The target is outer membrane protein assembly factor BamE from Clostridia.

Target sequence (residues unprefixed): MKEFVWKHKKLTVIGFAILFFFSRNIIIHTFSTEKWEKYPENRVDMVDDLLEKNELLGMTKQEVFLLLGQPTENAYFKTENNMVYYLGPERGLIRIDSEWLVLEIQENRVSKVDICRD

Starting antibody Fv (heavy chain H:, light chain L:, each numbered sequentially): VH: EVQLVESGGDLVKPGGSLKLSCAASGFDFDDYQMSWVRQTPDKRLEWVATIGQGGIDKYYPDTVKGRFTISRDNAKNTLYLQMSSLKSEDTAMYYCTRNLKLGSISLYVMEYWGQGTSVTVSS VL: NIMMTQSPSSLAVSAGEKVTMNCKSSQSLSLDDDGNYFLAWYQQKPGQSPKLLIYWASTRQSGVPDRFTGSGSGTDFTLTISSVQTEDLAVYYCHQFLFESPRTFGGGTKLEIK

Co-folded model of the target and the binder:
């Protein structure tokens, strides 16, 4: 009886830890406009989900603006014909540079989507 | 009750610098985009700056870009406007605003306004 | 920049009268045919800060009396006060919040009560 109870407690704790890890991982990596707006430094964690769920190529500037908000001011990669969004510190062990979402615009539509490091 | 109280307005000479503050209370400050809007002596309203909830996304019209810096301290519930290279045309009453989101993160109007703080730039 | 032109610059009416004031933008304040217009109205009473009255051209902010009505489309917008009260003495500003552009305000319409 006590060994069975100990075995079940161990398995239950391990099961909760696995569920907690997966639940937290899903939340962190799921795109939402609320998180995108409130926590720009964490956009690196959700940008892959953004790109998977949204076909940015061919969107108008207006559609992008409504989805992602105003482009980042004074952005390193800004040119006359693009929209640039700060994504946060680069992913990886040593985070010296930043990552950026760079959308090239031709005739009011996204013509190219890149993730760049500065 | 939502309250926005601006301070730091003063008389300064052209080329000078000034830092305005806006103390916020009565709401969760870090959930709201904030702006500065100024009213010139002829009573015209001019948008000056907007800052996102996290304090990273900042936007300015060309008239102040490079001279003004909006910032916020969410731990102190305070919005700031650092002004430099001040000109006589910067003379105005400066209001801080809490913005109302209109269904998209890009669409805001100024829902709540403080009482304003007066800045005069004169020789 | 989108220019916002208000008319008249001032007017005076008796309490209880209907007031109409106009706002015109230099370009359309709609993205398409969806009927959403990126226009707001603000009221500034003497000695006070501006107060949001209307957004989306016709939606009243909470607490704004029914006598205030916003209307219009495209580039031409109207604020109407159906029965002016003495406390409506103010300057009224239109404001465009179309994305991409710097936010701009009209020059104001001053309403006086005779």
């Amino acid at each position: 009886m006590k060994e069975f109870v100990w075995k079940h407690k161990k398995l239950t704790v391990i099961g909760f830890a696995i569920l907690f890890f997966f639940s937290r991982n899903i939340i962190i990596h799921t795109f939402s406009t609320e998180k995108w707006e409130k926590y720009p430094e964490n956009r690196v964690d959700m940008v892959d989900d953004l790109l998977e769920k949204n076909e940015l190529l061919g969107m108008t500037k207006q559609e992008v603006f409504l989805l992602l908000g105003q482009p980042t001011e004074n952005a390193y990669f800004k040119t006359e014909n693009n929209m640039v969004y700060y994504l946060g510190p680069e992913r990886g062990l040593i985070r010296i540079d930043s990552e950026w979402l760079v959308l090239e615009i031709q005739e009011n539509r996204v013509s190219k989507v890149d993730i760049c490091r500065d | 009750e939502v309250q926005l109280v601006e301070s730091g307005g003063d008389l300064v000479k052209p080329g000078g610098s000034l830092k305005l503050s806006c103390a916020a209370s009565g709401f969760d400050f870090d959930d709201y985009q904030m702006s500065w809007v100024r009213q010139t002596p002829d009573k015209r309203l001019e948008w000056v700056a907007t800052i996102g909830q996290g304090g990273i996304d900042k936007y300015y019209p060309d008239t102040v870009k490079g001279r003004f810096t909006i910032s916020r301290d969410n731990a102190k519930n305070t919005l700031y406007l650092q002004m430099s290279s001040l000109k006589s045309e910067d003379t105005a009453m400066y209001y801080c605003t809490r913005n109302l989101k209109l269904g998209s993160i890009s669409l805001y109007v100024m829902e709540y306004w403080g009482q304003g703080t007066s800045v005069t730039v004169s020789s | 920049n989108i220019m916002m032109t208000q008319s008249p610059s001032s007017l005076a009416v008796s309490a209880g009268e209907k007031v109409t004031m106009n706002c015109k933008s230099s370009q359309s304040l709609s993205l398409d045919d969806d009927g959403n217009y990126f226009l707001a109205w603000y009221q500034q009473k003497p000695g006070q800060s501006p107060k949001l009255l209307i957004y989306w051209a016709s939606t009243r902010q909470s607490g704004v009396p029914d006598r205030f009505t916003g209307s219009g489309s495209g580039t031409d917008f109207t604020l109407t006060i159906s029965s002016v009260q003495t406390e409506d003495l103010a300057v009224y500003y239109c404001h465009q919040f179309l994305f991409e552009s710097p936010r701009t305000f009209g020059g104001g319409t001053k309403l006086e009560i005779k």

All structures and binding effects here are computed, not measured.

The first variant is H:D30->F + L:D32->E. H:D30 only grazes K38, and L:D32 has no steady target contact. Set against the starting design, its predicted binding is superior, and both mutations are kept. H:F30 lies against K38 and Y39, and H:G54 gains a backbone hydrogen bond to E37, while L:E32 still lacks a partner. The ring may help by covering more surface, but neither mutation is tested alone.

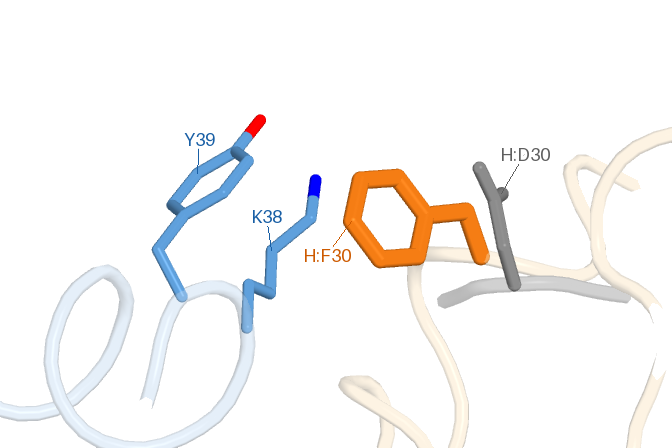
H:D30->F beside K38 and Y39, with the old side chain gray, the new one orange and target residues blue. In every panel, a dashed line is a polar contact in that particular model; the discussion ignores those that don't recur across predictions.

Next comes H:G54->D + H:K101->R. Both original residues hold E37, the glycine through its backbone and the lysine through a salt bridge. The prediction classes this variant as strongly affinity-reducing. No reliable bound structure emerges. Aspartate may repel E37, or the bulkier arginine may fit poorly despite keeping the charge.

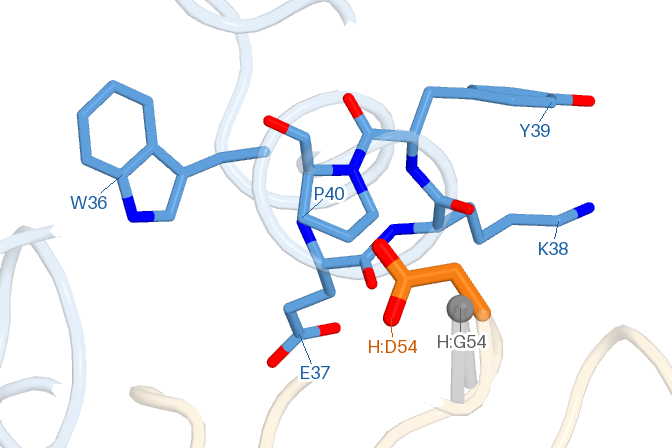
H:G54->D, overlaid on the earlier pose, near E37 and K38.

H:I56->L + H:K101->L alters an isoleucine resting on P40 and Y86, along with the same lysine. The pair is expected to lower affinity sharply. The binding mode is uncertain, but leucine cannot form a salt bridge with E37, a plausible cost.

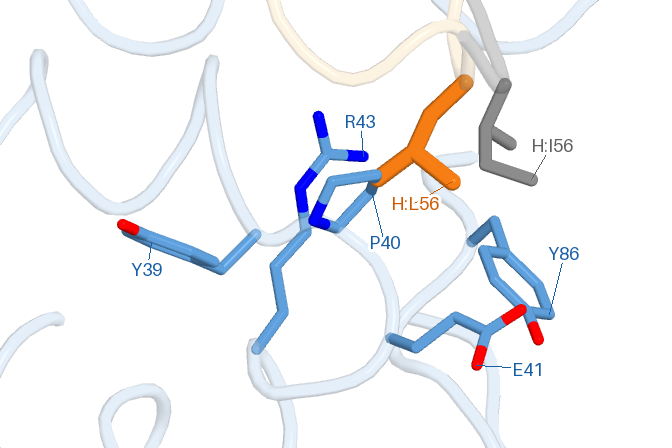
H:I56->L, overlaid on the earlier pose, near P40 and Y86.

In H:Y59->L + H:S104->G, the tyrosine contacts Q70 and E73 and hydrogen-bonds to the Q70 backbone, while the serine bonds to the L66 backbone. This variant is likely to bind far less avidly than the best design so far. It cannot be placed with confidence; losing both hydroxyls may remove two anchors.

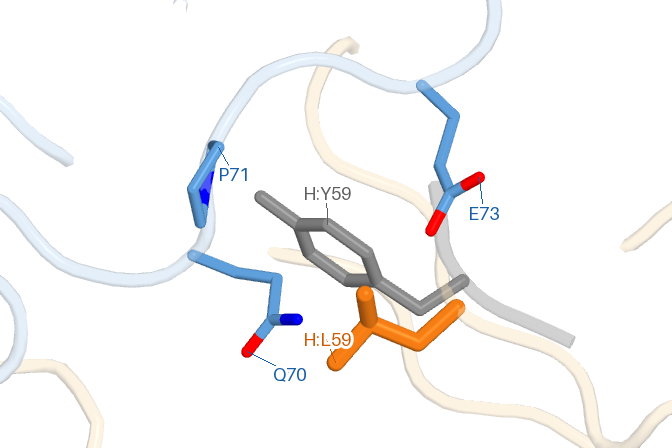
H:Y59->L beside Q70, P71 and E73.

H:D57->L + H:S104->L replaces the salt-bridge partner of R43 and, again, the serine at L66. Predicted binding suffers greatly. There are no dependable contacts to inspect, though neither leucine side chain could supply the original polar interaction.

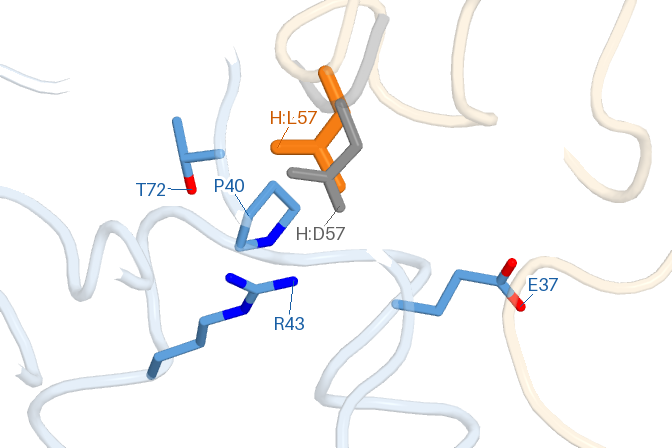
H:D57->L near P40 and R43.

H:Y59->N + L:E100->S revisits the tyrosine at Q70 and E73 and changes a glutamate that bonds to Q62 and touches F65. Modelled binding is far inferior to that of the best design so far. H:N59 still touches Q70 and L:S100 touches F65, but both hydrogen bonds disappear, probably because the shorter side chains cannot reach.

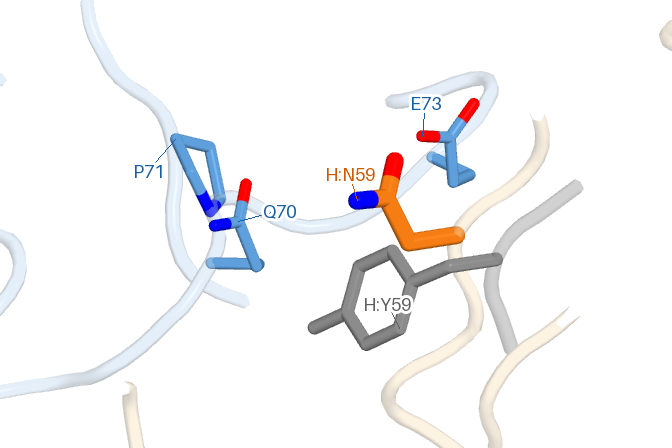
H:Y59->N beside Q70, P71 and E73.

H:F30->D + H:I105->G removes the ring at K38 and Y39 and an isoleucine nestled among T33, E37, L68 and G69. The computed effect is strongly affinity-reducing. H:D30 hardly reaches K38, and H:G105 makes only a backbone hydrogen bond to E37. Lost packing is a likely cause, which new contacts elsewhere do not offset.

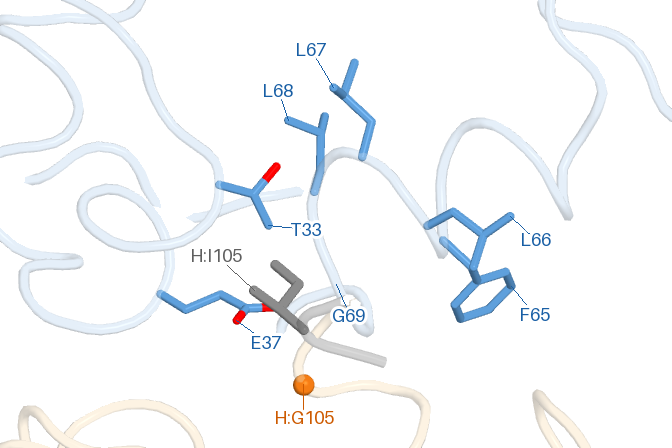
H:I105->G among T33, E37, L68 and G69.

H:I105->Q + H:S106->H changes that nestled isoleucine and a serine bonded to the F65 backbone. Affinity is expected to fall steeply. No trustworthy pose results; this closely fitted stretch of CDR-H3 may not accommodate a polar glutamine beside a bulky histidine.

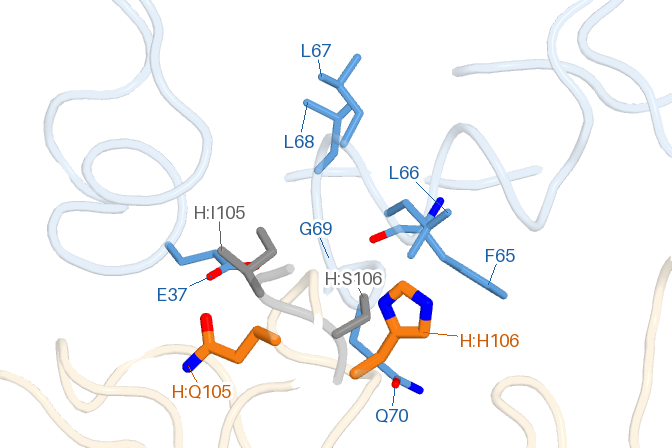
H:I105->Q + H:S106->H near E37, F65 and G69.

H:Y59->R + H:L107->V exchanges the tyrosine at Q70 and E73 and shortens a leucine lying on L66. The variant is predicted to bind less avidly than the best design so far. H:R59 bonds to Q70 and forms a salt bridge with E73, but H:K65 loses its own bridge to E73, and H:V107 scarcely meets L66. The new charge pair seems merely to replace an old one while packing thins.

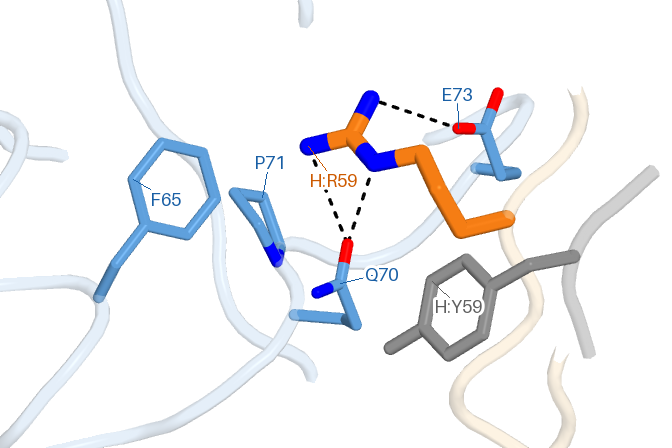
H:Y59->R beside Q70 and E73.

H:F30->D + L:L39->F takes the ring away from K38 and Y39 and enlarges a residue with no steady target contact. Predicted binding improves, and both mutations carry forward. The pose shifts: H:D30 now forms a salt bridge with K38, and CDR-H3 gains contacts with T33, E37 and L66, although H:G54 and H:Y59 lose hydrogen bonds. L:F39 stays off the target, so it may act indirectly by reshaping nearby loops. What aspartate offers at H:30 appears to depend on the pose.

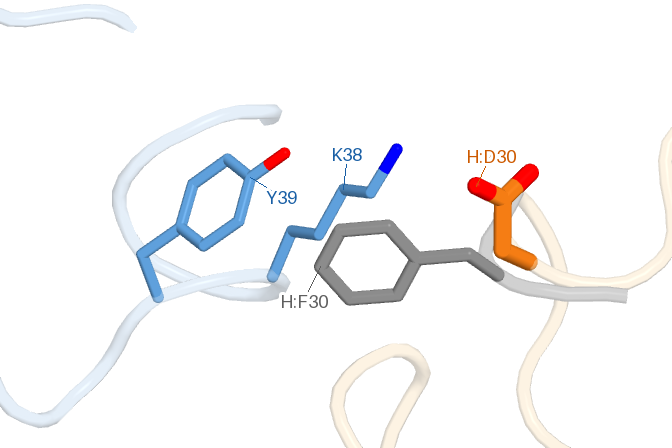
H:F30->D beside K38 and Y39.

H:D30->S + H:Y108->E replaces that new partner of K38 and a tyrosine leaning on Q70. Against the best design so far, computed binding is superior, so the pair is adopted. H:S30 hydrogen-bonds to K38, H:E108 only brushes Q70, and H:Y59 gains a bond to the P71 backbone. Removing the ring may let H:Y59 settle closer, but the contacts do not clearly explain the gain.

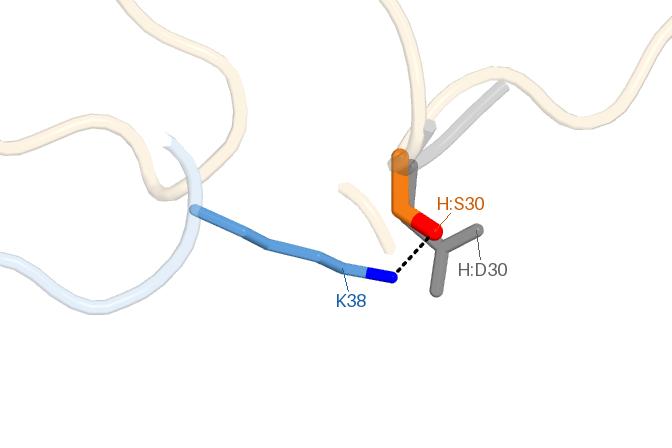
H:D30->S beside K38.

In H:D31->Q + L:R103->T, the aspartate forms a salt bridge with K38 while sitting near the like-charged E34, and the arginine hydrogen-bonds to Q70. The modelled effect is affinity-reducing. H:Q31 only skims E34 and K38, and L:T103 has no lasting contact. Any relief from repulsion seems outweighed by the two lost interactions.

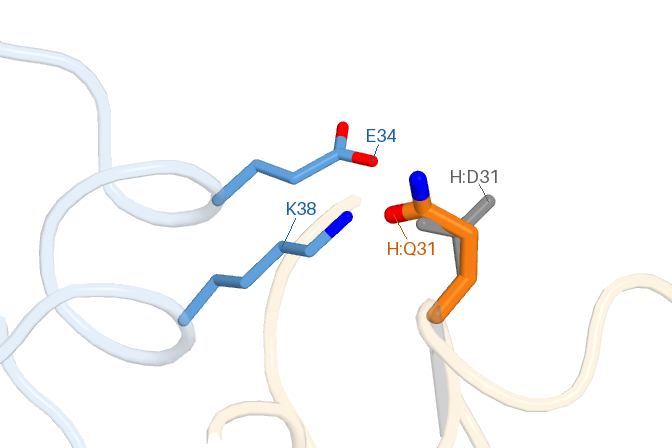
H:D31->Q near E34 and K38.

L:L31->F + L:R103->H changes a leucine that contacts K61 and Q62 and bonds through its backbone to N108, plus the arginine at Q70. Affinity is expected to remain about the same, and the variant is not adopted. L:F31 keeps K61 and N108, while L:H103 loses Q70. Gains elsewhere, including a salt bridge from L:E100 to K78, may compensate.

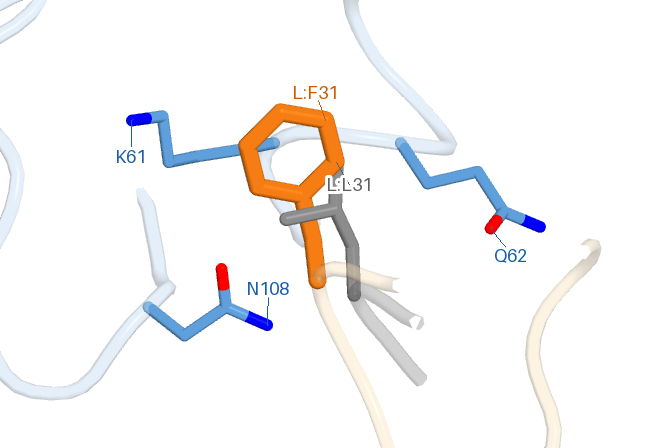
L:L31->F near K61, Q62 and N108.

H:I105->P + L:D34->V replaces the isoleucine, now against T33, E37, L66 and G69, and an aspartate bonded to Q62. This variant is predicted to bind about as well as the best design so far, which stays unchanged. H:P105 fits against F65, L66 and G69, perhaps preserving nonpolar packing that glycine and glutamine supply poorly. L:V34 leaves Q62, but L:E32 and L:N36 bond to it instead.

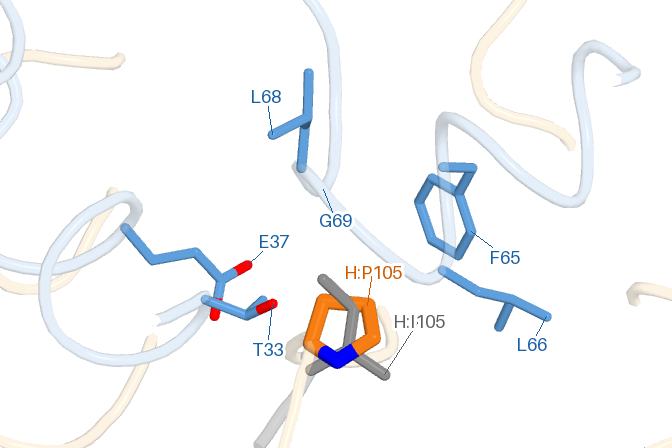
H:I105->P among F65, L66 and G69.

The best design overall carries H:D30->S + H:Y108->E + L:D32->E + L:L39->F. It is predicted to bind far better than the start, with a confidently modelled interface.

Final sequence: VH: EVQLVESGGDLVKPGGSLKLSCAASGFDFSDYQMSWVRQTPDKRLEWVATIGQGGIDKYYPDTVKGRFTISRDNAKNTLYLQMSSLKSEDTAMYYCTRNLKLGSISLEVMEYWGQGTSVTVSS VL: NIMMTQSPSSLAVSAGEKVTMNCKSSQSLSLEDDGNYFFAWYQQKPGQSPKLLIYWASTRQSGVPDRFTGSGSGTDFTLTISSVQTEDLAVYYCHQFLFESPRTFGGGTKLEIK

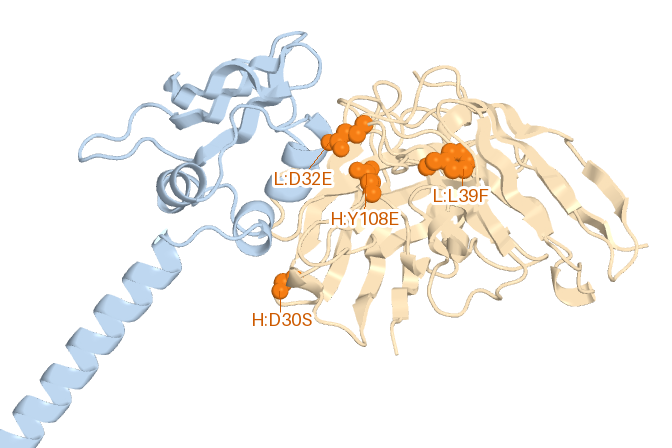
The final complex, with the target pale blue, the binder pale orange and side chains that differ from the start as orange spheres.

The predictions favor a binder that matches this target's scattered charges: acidic H:D31, H:D57 and L:E100 opposite K38, R43 and K61, and lysines H:K65 and H:K101 opposite E73 and the E34/E37 patch. They also favor tyrosine at H:59, whose ring and hydroxyl engage Q70, P71 and E73, and a CDR-H3 with small serines at H:104 and H:106 beside nonpolar side chains at H:105 and H:107. On the light chain, the rings of L:F38 and L:F99 cover F65, while polar groups bond to Q62. H:30 accepts several kinds of partner for K38, and L:31 and L:34 also appear tolerant.

Because the mutations come in pairs, these preferences are inferences. The changes to avoid, on these predictions, are swapping the heavy chain's polar anchors for leucine, placing an acid at H:54 beside E37, replacing H:Y59 or H:K101, and stripping the nonpolar bulk from H:105.